# A minibinder against a DUF4406 domain-containing protein

The starting design was a 68-residue minibinder that rested its first and third helices against a DUF4406 domain-containing protein from a Flavobacteriales bacterium. None of these binders was made or assayed, so all structures and outcomes are computed.

Target sequence: MKGACRIYISGPISKRSQEQTQTHFKEAGDALTEQGYDVVDPTQLGFENAGVAEWDKFMREGIKLLMDCDAIYMLKGWEDSRGATIESDLAWELGMPLHYEGKGSLIKQKGLLNEEHI

Starting binder: SVEEMDSVDLQIELQRVRKIFEAGGAGDPEARAMHAAILDLAKRNAAKSKDAARIYRNAQKLLPYVNQ

Modelled complex:
Amino acid sequence: MKGACRIYISGPISKRSQEQTQTHFKEAGDALTEQGYDVVDPTQLGFENAGVAEWDKFMREGIKLLMDCDAIYMLKGWEDSRGATIESDLAWELGMPLHYEGKGSLIKQKGLLNEEHI
Amino acid sequence: SVEEMDSVDLQIELQRVRKIFEAGGAGDPEARAMHAAILDLAKRNAAKSKDAARIYRNAQKLLPYVNQ
């Protein structure tokens, strides 16, 4: 709408296949894009380096991307993710709005009318 | 009631309270009551739950707004 809000997608990456992870992030990103947000999906930018991928390198690139966003969107399962909880804590410290999959208005769920966030 | 909220709901409510405090509303009795309730619940559970510990740390960061 007015100046697109840039949203960083954060969520669990380990304990699932790379394909399952990328699908989860992509589905959320597509839904946010449909709602008019500018989406940053770190799984699309970091996985090209998977042959040399290290957790700390992936996290550094993700944090750089997060710093250029207006808000963070936490995917279900984030609470069990070391990386996602770090990103959540950082967003809180910086006063960056946090939104949660399945909780609120950023992505409307069909048949639900209660939009309490944003 | 904060006792019925899951950890994500508590984070959402704490974020709402933070925005009220940041906008100069630290005197709002409802916001102060919610902050105190979340702080107490999270403190009681912080030793046995990482989610509660996180919420407790975040709630503590708002204390400067209420401790005049």
């Amino acid at each position: 709408m007015k100046g697109a809000c840039r949203i960083y997608i954060s969520g669990p990456i380990s304990k699932r296949s790379q394909e399952q992870t990328q699908t989860h992030f992509k589905e959320a990103g597509d839904a946010l894009t449909e709602q008019g947000y500018d989406v940053v999906d770190p799984t699309q930018l970091g996985f090209e380096n998977a042959g040399v991928a290290e957790w700390d390198k992936f996290m550094r690139e993700g944090i750089k991307l997060l710093m250029d966003c207006d808000a963070i969107y936490m995917l279900k399962g984030w609470e069990d993710s070391r990386g996602a909880t770090i990103e959540s804590d950082l967003a809180w410290e910086l006063g960056m709005p946090l939104h949660y999959e399945g909780k609120g208005s950023l992505i409307k769920q069909k048949g639900l009318l209660n939009e309490e966030h944003i | 009631s904060v006792e019925e909220m899951d950890s994500v709901d508590l984070q959402i409510e704490l974020q709402r309270v933070r925005k009220i405090f940041e906008a100069g509303g630290a005197g709002d009795p409802e916001a102060r009551a919610m902050h105190a309730a979340i702080l107490d619940l999270a403190k009681r559970n912080a030793a046995k739950s990482k989610d509660a510990a996180r919420i407790y740390r975040n709630a503590q960061k708002l204390l400067p707004y209420v401790n005049q």

The binder's N-terminal end lay against the target's Tyr100 and Lys103. Further along, helix 1 joined helix 3 around target Trp92, while helix 3 also formed salt bridges to target Asp89 and Glu93. Throughout, residues numbered up to 68 belong to the binder, and higher numbers to the target.

Each variant was built from and compared with the parent sequence, meaning the best design up to that point.

## Around target Trp92 and Glu79

The predicted effect of tyrosine in place of Leu14 was much weaker binding. Leucine had packed against the indole ring of Trp92, whereas the variant could not be placed on the target with confidence. A rigid, bulky ring may not have fitted that space.

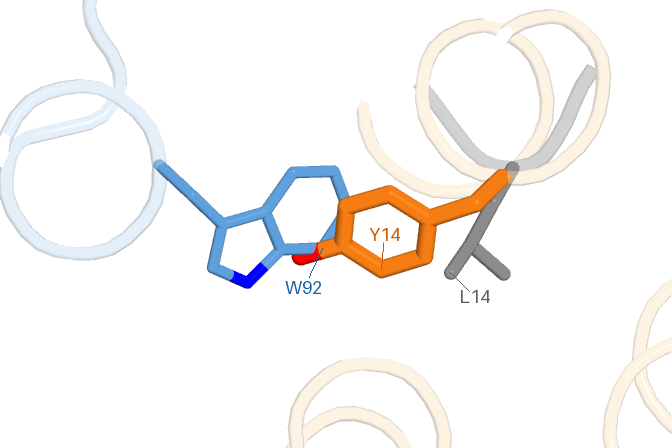
Tyrosine in place of Leu14 beside Trp92, laid onto the parent's pose, with the old side chain gray, the new one orange and the target blue. Each close-up shows one of several predicted models, with close polar atoms joined by dashes; only those that persist from model to model count as bonds in the text.

With serine in place of Asp51, the binder was predicted to hold the target more firmly. The aspartate in helix 3 had sat close to Glu79, another negative charge. The small, neutral serine hydrogen-bonded to it instead, probably turning a repulsion into an attraction. Ser51 entered the parent sequence.

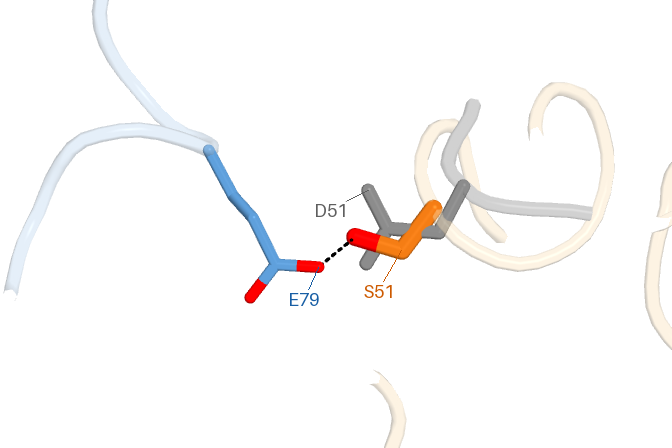
Serine in place of Asp51, with target Glu79.

For isoleucine in place of Leu14 and threonine in place of Arg18, the prediction was sharply reduced binding. Isoleucine still met Trp92. Arginine had both lain against that residue and hydrogen-bonded to its backbone, but the short threonine made no lasting contact. The bond from Gln15 to the Leu98 backbone and the packing of Lys61 on Glu93 also disappeared.

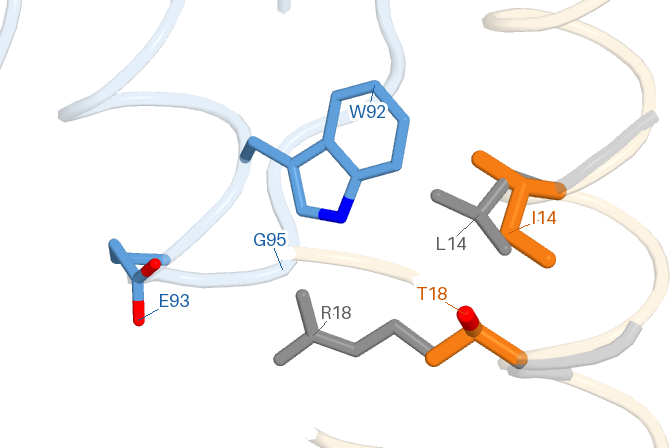
Isoleucine in place of Leu14 and threonine in place of Arg18, with target Trp92, Glu93 and Gly95.

Once threonine replaced Leu14 and methionine replaced Arg18, expected affinity was far lower. Both still touched Trp92, but methionine could not donate arginine's hydrogen bond, and threonine offered less nonpolar surface than leucine. Either change could have been costly.

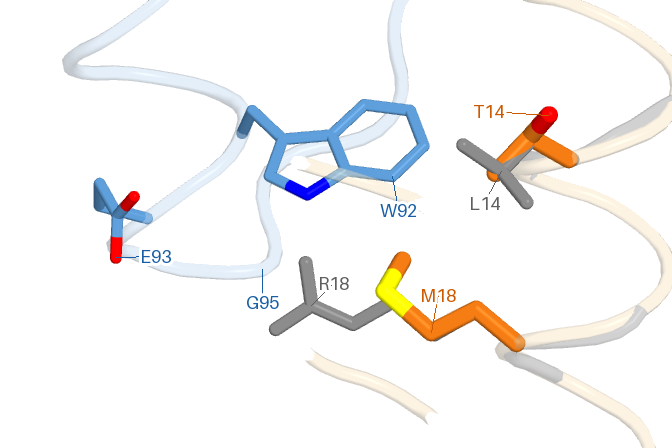
Threonine in place of Leu14 and methionine in place of Arg18, with target Trp92, Glu93 and Gly95.

## Polar contacts along helices 1 and 3

The variant with leucine in place of Asp6 and lysine in place of Arg54 was predicted to be strongly affinity-lowering. Leucine gave up a salt bridge to Lys103. Lysine kept arginine's salt bridge to Asp89 and bonded to Ser88, but no longer lay against Trp78 and Thr85. The binder shifted, losing the Ser51 bond to Glu79 and the Lys61 packing on Glu93.

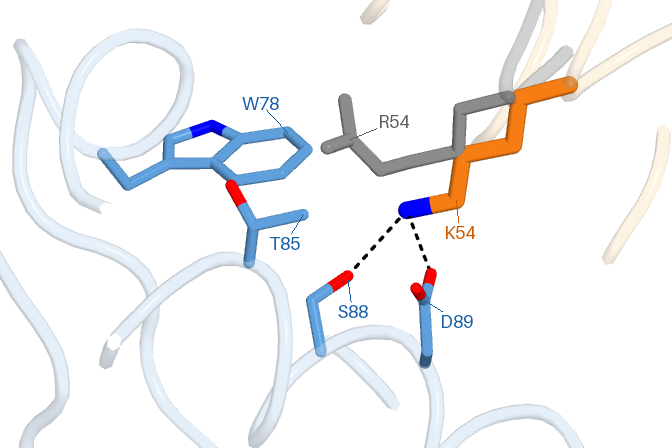
Lysine in place of Arg54, with target Trp78, Thr85, Ser88 and Asp89.

Aspartate in place of Ser7 was expected to weaken binding. Serine had hydrogen-bonded to Glu79, while aspartate found no stable partner. As at position 51, a negative charge seemed unsuited to this glutamate.

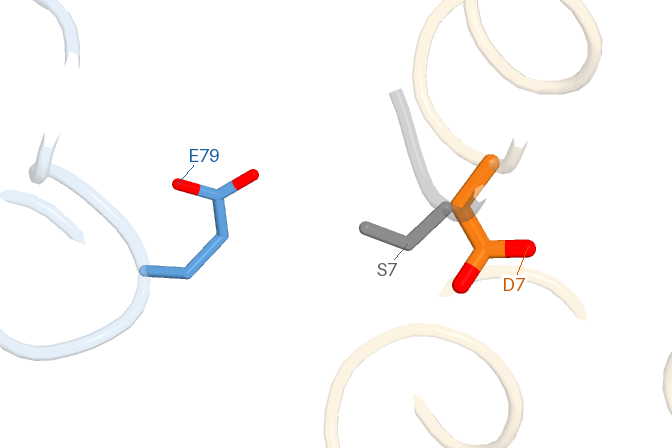
Aspartate in place of Ser7, with target Glu79.

With lysine in place of Arg18 and arginine in place of Lys19, the modelled binder held on less firmly. Lys18 stayed against Trp92 but lacked the backbone hydrogen bond. Position 19, previously without a steady partner, now touched and bonded to His117, yet the pair still fell short.

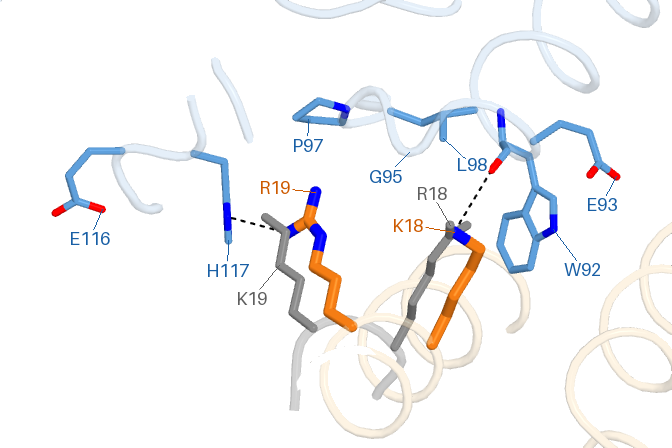
Lysine in place of Arg18 and arginine in place of Lys19, with target residues including Trp92 and His117.

Leucine in place of Gln11 was predicted to reduce binding greatly. Glutamine had rested on Trp78 and hydrogen-bonded to Glu79 and Tyr100, and the variant had no reliable bound arrangement. A purely nonpolar side chain presumably left those polar groups unsatisfied.

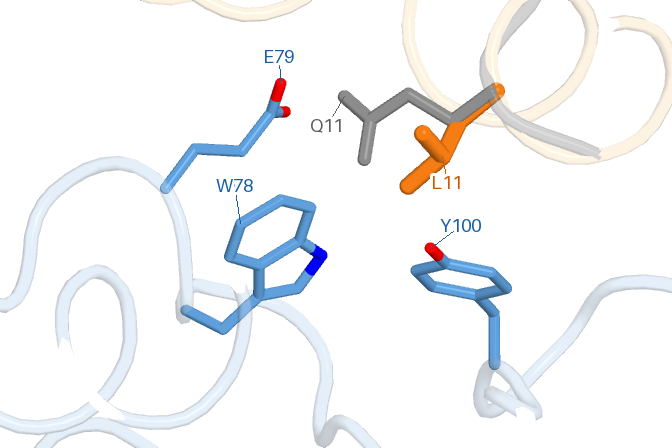
Leucine in place of Gln11, laid onto the parent's pose, with target Trp78, Glu79 and Tyr100.

With tyrosine in place of Arg54, computed affinity was much lower. Tyrosine preserved the packing on Trp78 and Thr85 and hydrogen-bonded to Ser88 and Asp89. However, the salt bridge to Asp89 was gone, as was the Ser51 bond to Glu79. Neutral contacts apparently could not stand in for the charge pair.

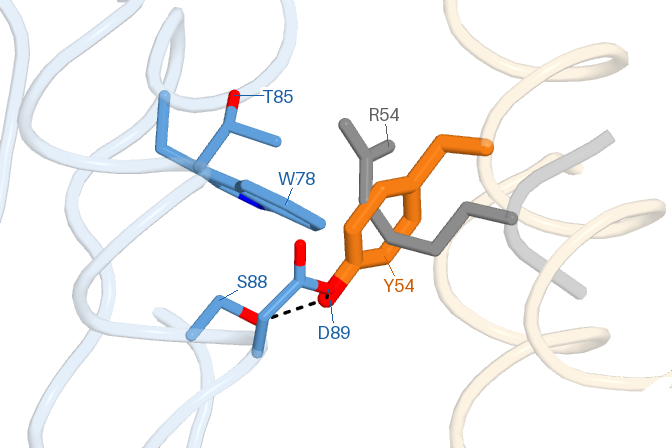
Tyrosine in place of Arg54, with target Trp78, Thr85, Ser88 and Asp89.

## The middle of helix 1 and the start of helix 3

Glycine in place of Leu14, together with tryptophan in place of Lys19, was modelled as affinity-lowering. Glycine only grazed Trp92, while tryptophan gained a contact with Pro97. Removing leucine's packing, and putting flexible glycine inside a helix, may have outweighed that gain.

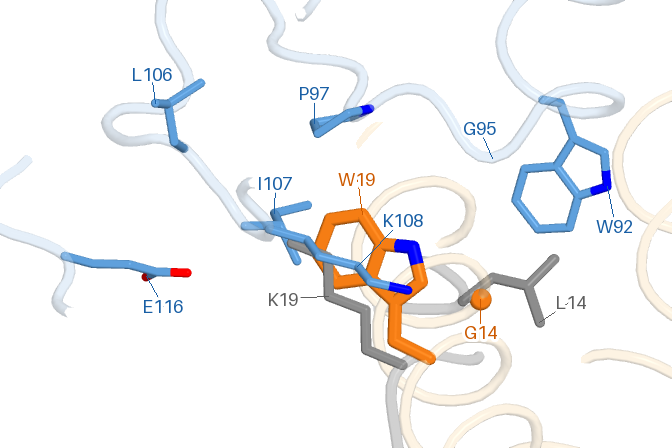
Glycine in place of Leu14 and tryptophan in place of Lys19, with target residues including Trp92 and Pro97.

The expected result of aspartate in place of Gln15 and glutamate in place of Arg54 was far weaker binding. No dependable complex emerged. Gln15 had lain against Leu98 and bonded to its backbone, which the shorter aspartate might not reach. Glu54 would also have put a negative charge where arginine had paired with Asp89.

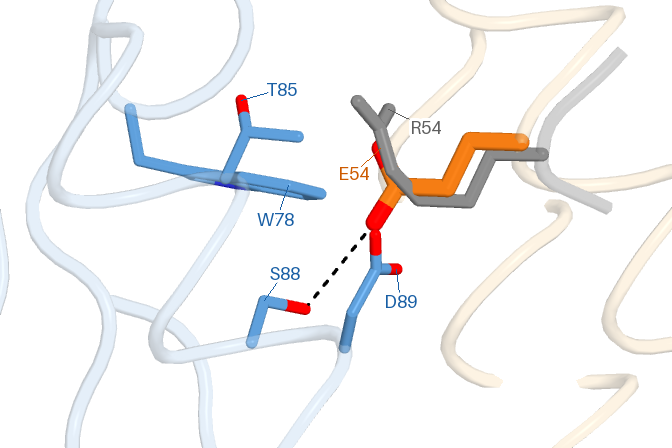
Glutamate in place of Arg54, with target Trp78, Thr85, Ser88 and Asp89.

With phenylalanine in place of Leu14 and threonine in place of Ser51, the predicted hold was much looser. The parent had used these positions to meet Trp92 and Glu79, but the variant's placement was uncertain. The result echoed tyrosine at position 14, although a contribution from threonine could not be excluded.

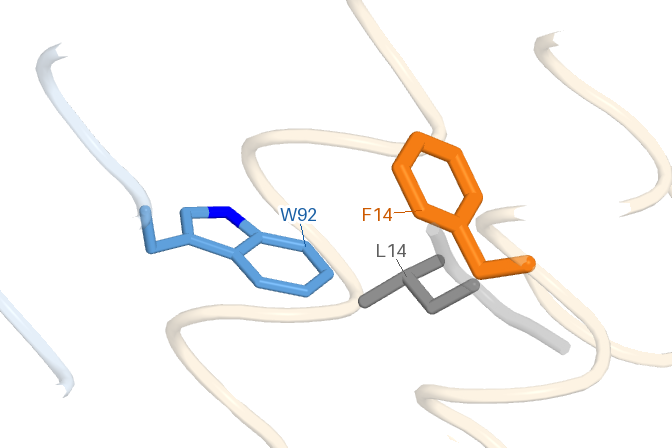
Phenylalanine in place of Leu14, with target Trp92.

Lysine in place of Arg18, this time alone, was predicted to reduce binding. Packing on Trp92 again survived while the backbone hydrogen bond vanished. Positive charge was thus insufficient, suggesting that the reach and geometry of arginine's guanidinium group mattered.

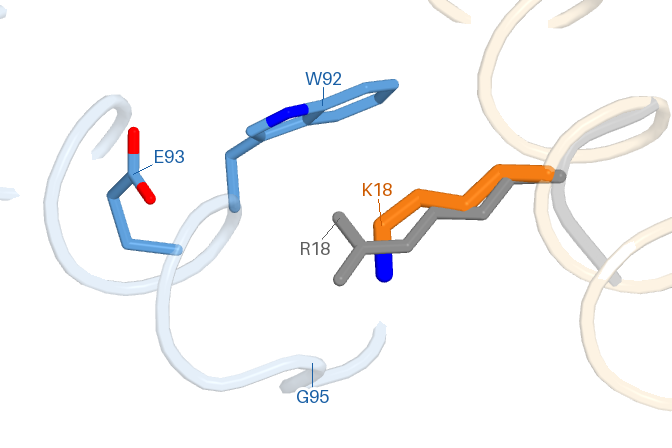
Lysine in place of Arg18, with target Trp92, Glu93 and Gly95.

Once arginine replaced Lys19 and leucine replaced Ser51, expected affinity dropped steeply. Arg19 gained a bond to the Gly95 backbone. Leu51 packed against Trp78 and Glu79 but could not reproduce serine's hydrogen bond, and Ser7 also lost its bond to Glu79. Depriving that carboxylate of its partners was a plausible cause.

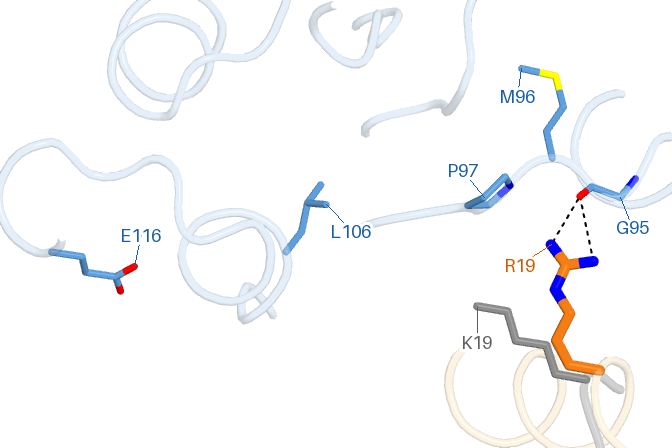
Arginine in place of Lys19, with target residues including Gly95, Met96 and Pro97.

## A binder loop and the face toward Trp78, Asp89 and Trp92

The variant with serine in place of Ala26 and aspartate in place of Gly27 was predicted to be affinity-enhancing. Neither loop position steadily touched the target before or after, so the contacts did not explain the result. Both substitutions were carried into the parent sequence.

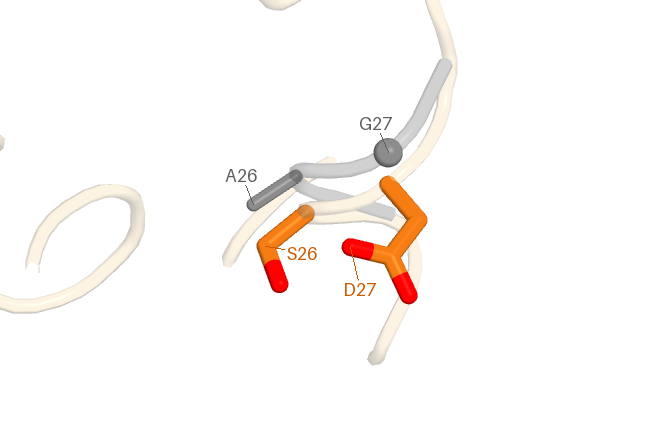
Serine in place of Ala26 and aspartate in place of Gly27, with no target residue close enough to be drawn.

The computed effect of arginine in place of Gln11 and leucine in place of Ile55 was stronger binding. In this parent's model, Gln11 only brushed Trp92 and Tyr100, whereas arginine lay against Trp78. Its long chain and flat, charged tip may suit an aromatic ring near acidic residues. Position 55 remained without a steady contact, but Gln15 gained packing on Trp92 and Asn58 bonded to Asp89. Both substitutions were kept, their separate contributions unknown.

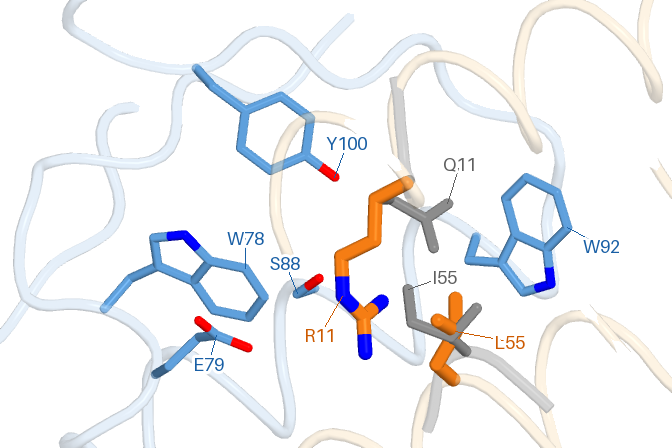
Arginine in place of Gln11 and leucine in place of Ile55, with target Trp78, Glu79, Ser88, Trp92 and Tyr100.

With glycine in place of Leu14 and leucine in place of Arg57, the binder was predicted to hold far less firmly, and its position on the target became unclear. Leu14 had still packed on Trp92, while Arg57 by then scarcely reached Asp89. Losing Leu14's packing was a plausible cost, though neither substitution was tried alone.

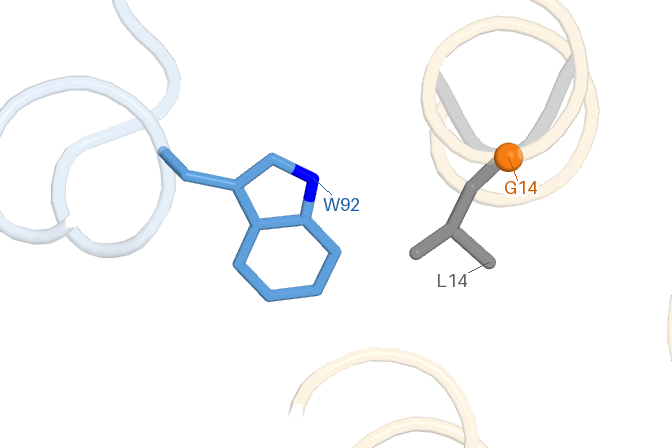
Glycine in place of Leu14, with target Trp92.

## The interface as a whole

The best design overall combined Arg11, Ser26, Asp27, Ser51 and Leu55. It was predicted to bind far better than the starting design, with a confidently modelled interface.

Final binder: SVEEMDSVDLRIELQRVRKIFEAGGSDDPEARAMHAAILDLAKRNAAKSKSAARLYRNAQKLLPYVNQ

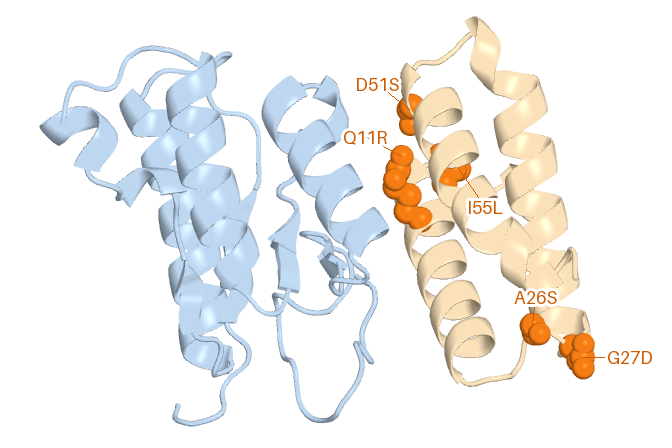
The final complex, with the target pale blue, the binder pale orange and the side chains that differ from the start as orange spheres.

The predictions favored surrounding target Trp92 with binder positions 14, 15, 18, 58, 61 and 62. Leucine suited position 14, where every variant with an aromatic, β-branched or glycine replacement did worse, though most carried a second substitution. Position 18 favored arginine, which both packed on Trp92 and bonded to its backbone.

Around target Trp78 and Glu79, the models preferred serines at 7 and 51 and a long, polar side chain at 11, arginine in the best design. Aspartate near Glu79 was disfavored, as were the variants with leucine at 11 or 51. Arginine remained the choice at 54, although in the final model it packed only on Thr85, with Asn58 bonding to Asp89.

The rest of the predicted interface was retained rather than probed singly: Asp6 and Asp9 paired with target Lys103, Val8 and Ile12 packed on Tyr100 and Lys103, Gln15 bonded to the Leu98 backbone, and Lys61 paired with Glu93. Overall, the predictions favored preserving these polar partnerships and the packing on Trp92, and no variant with a new contact at position 19 made up for disturbing them.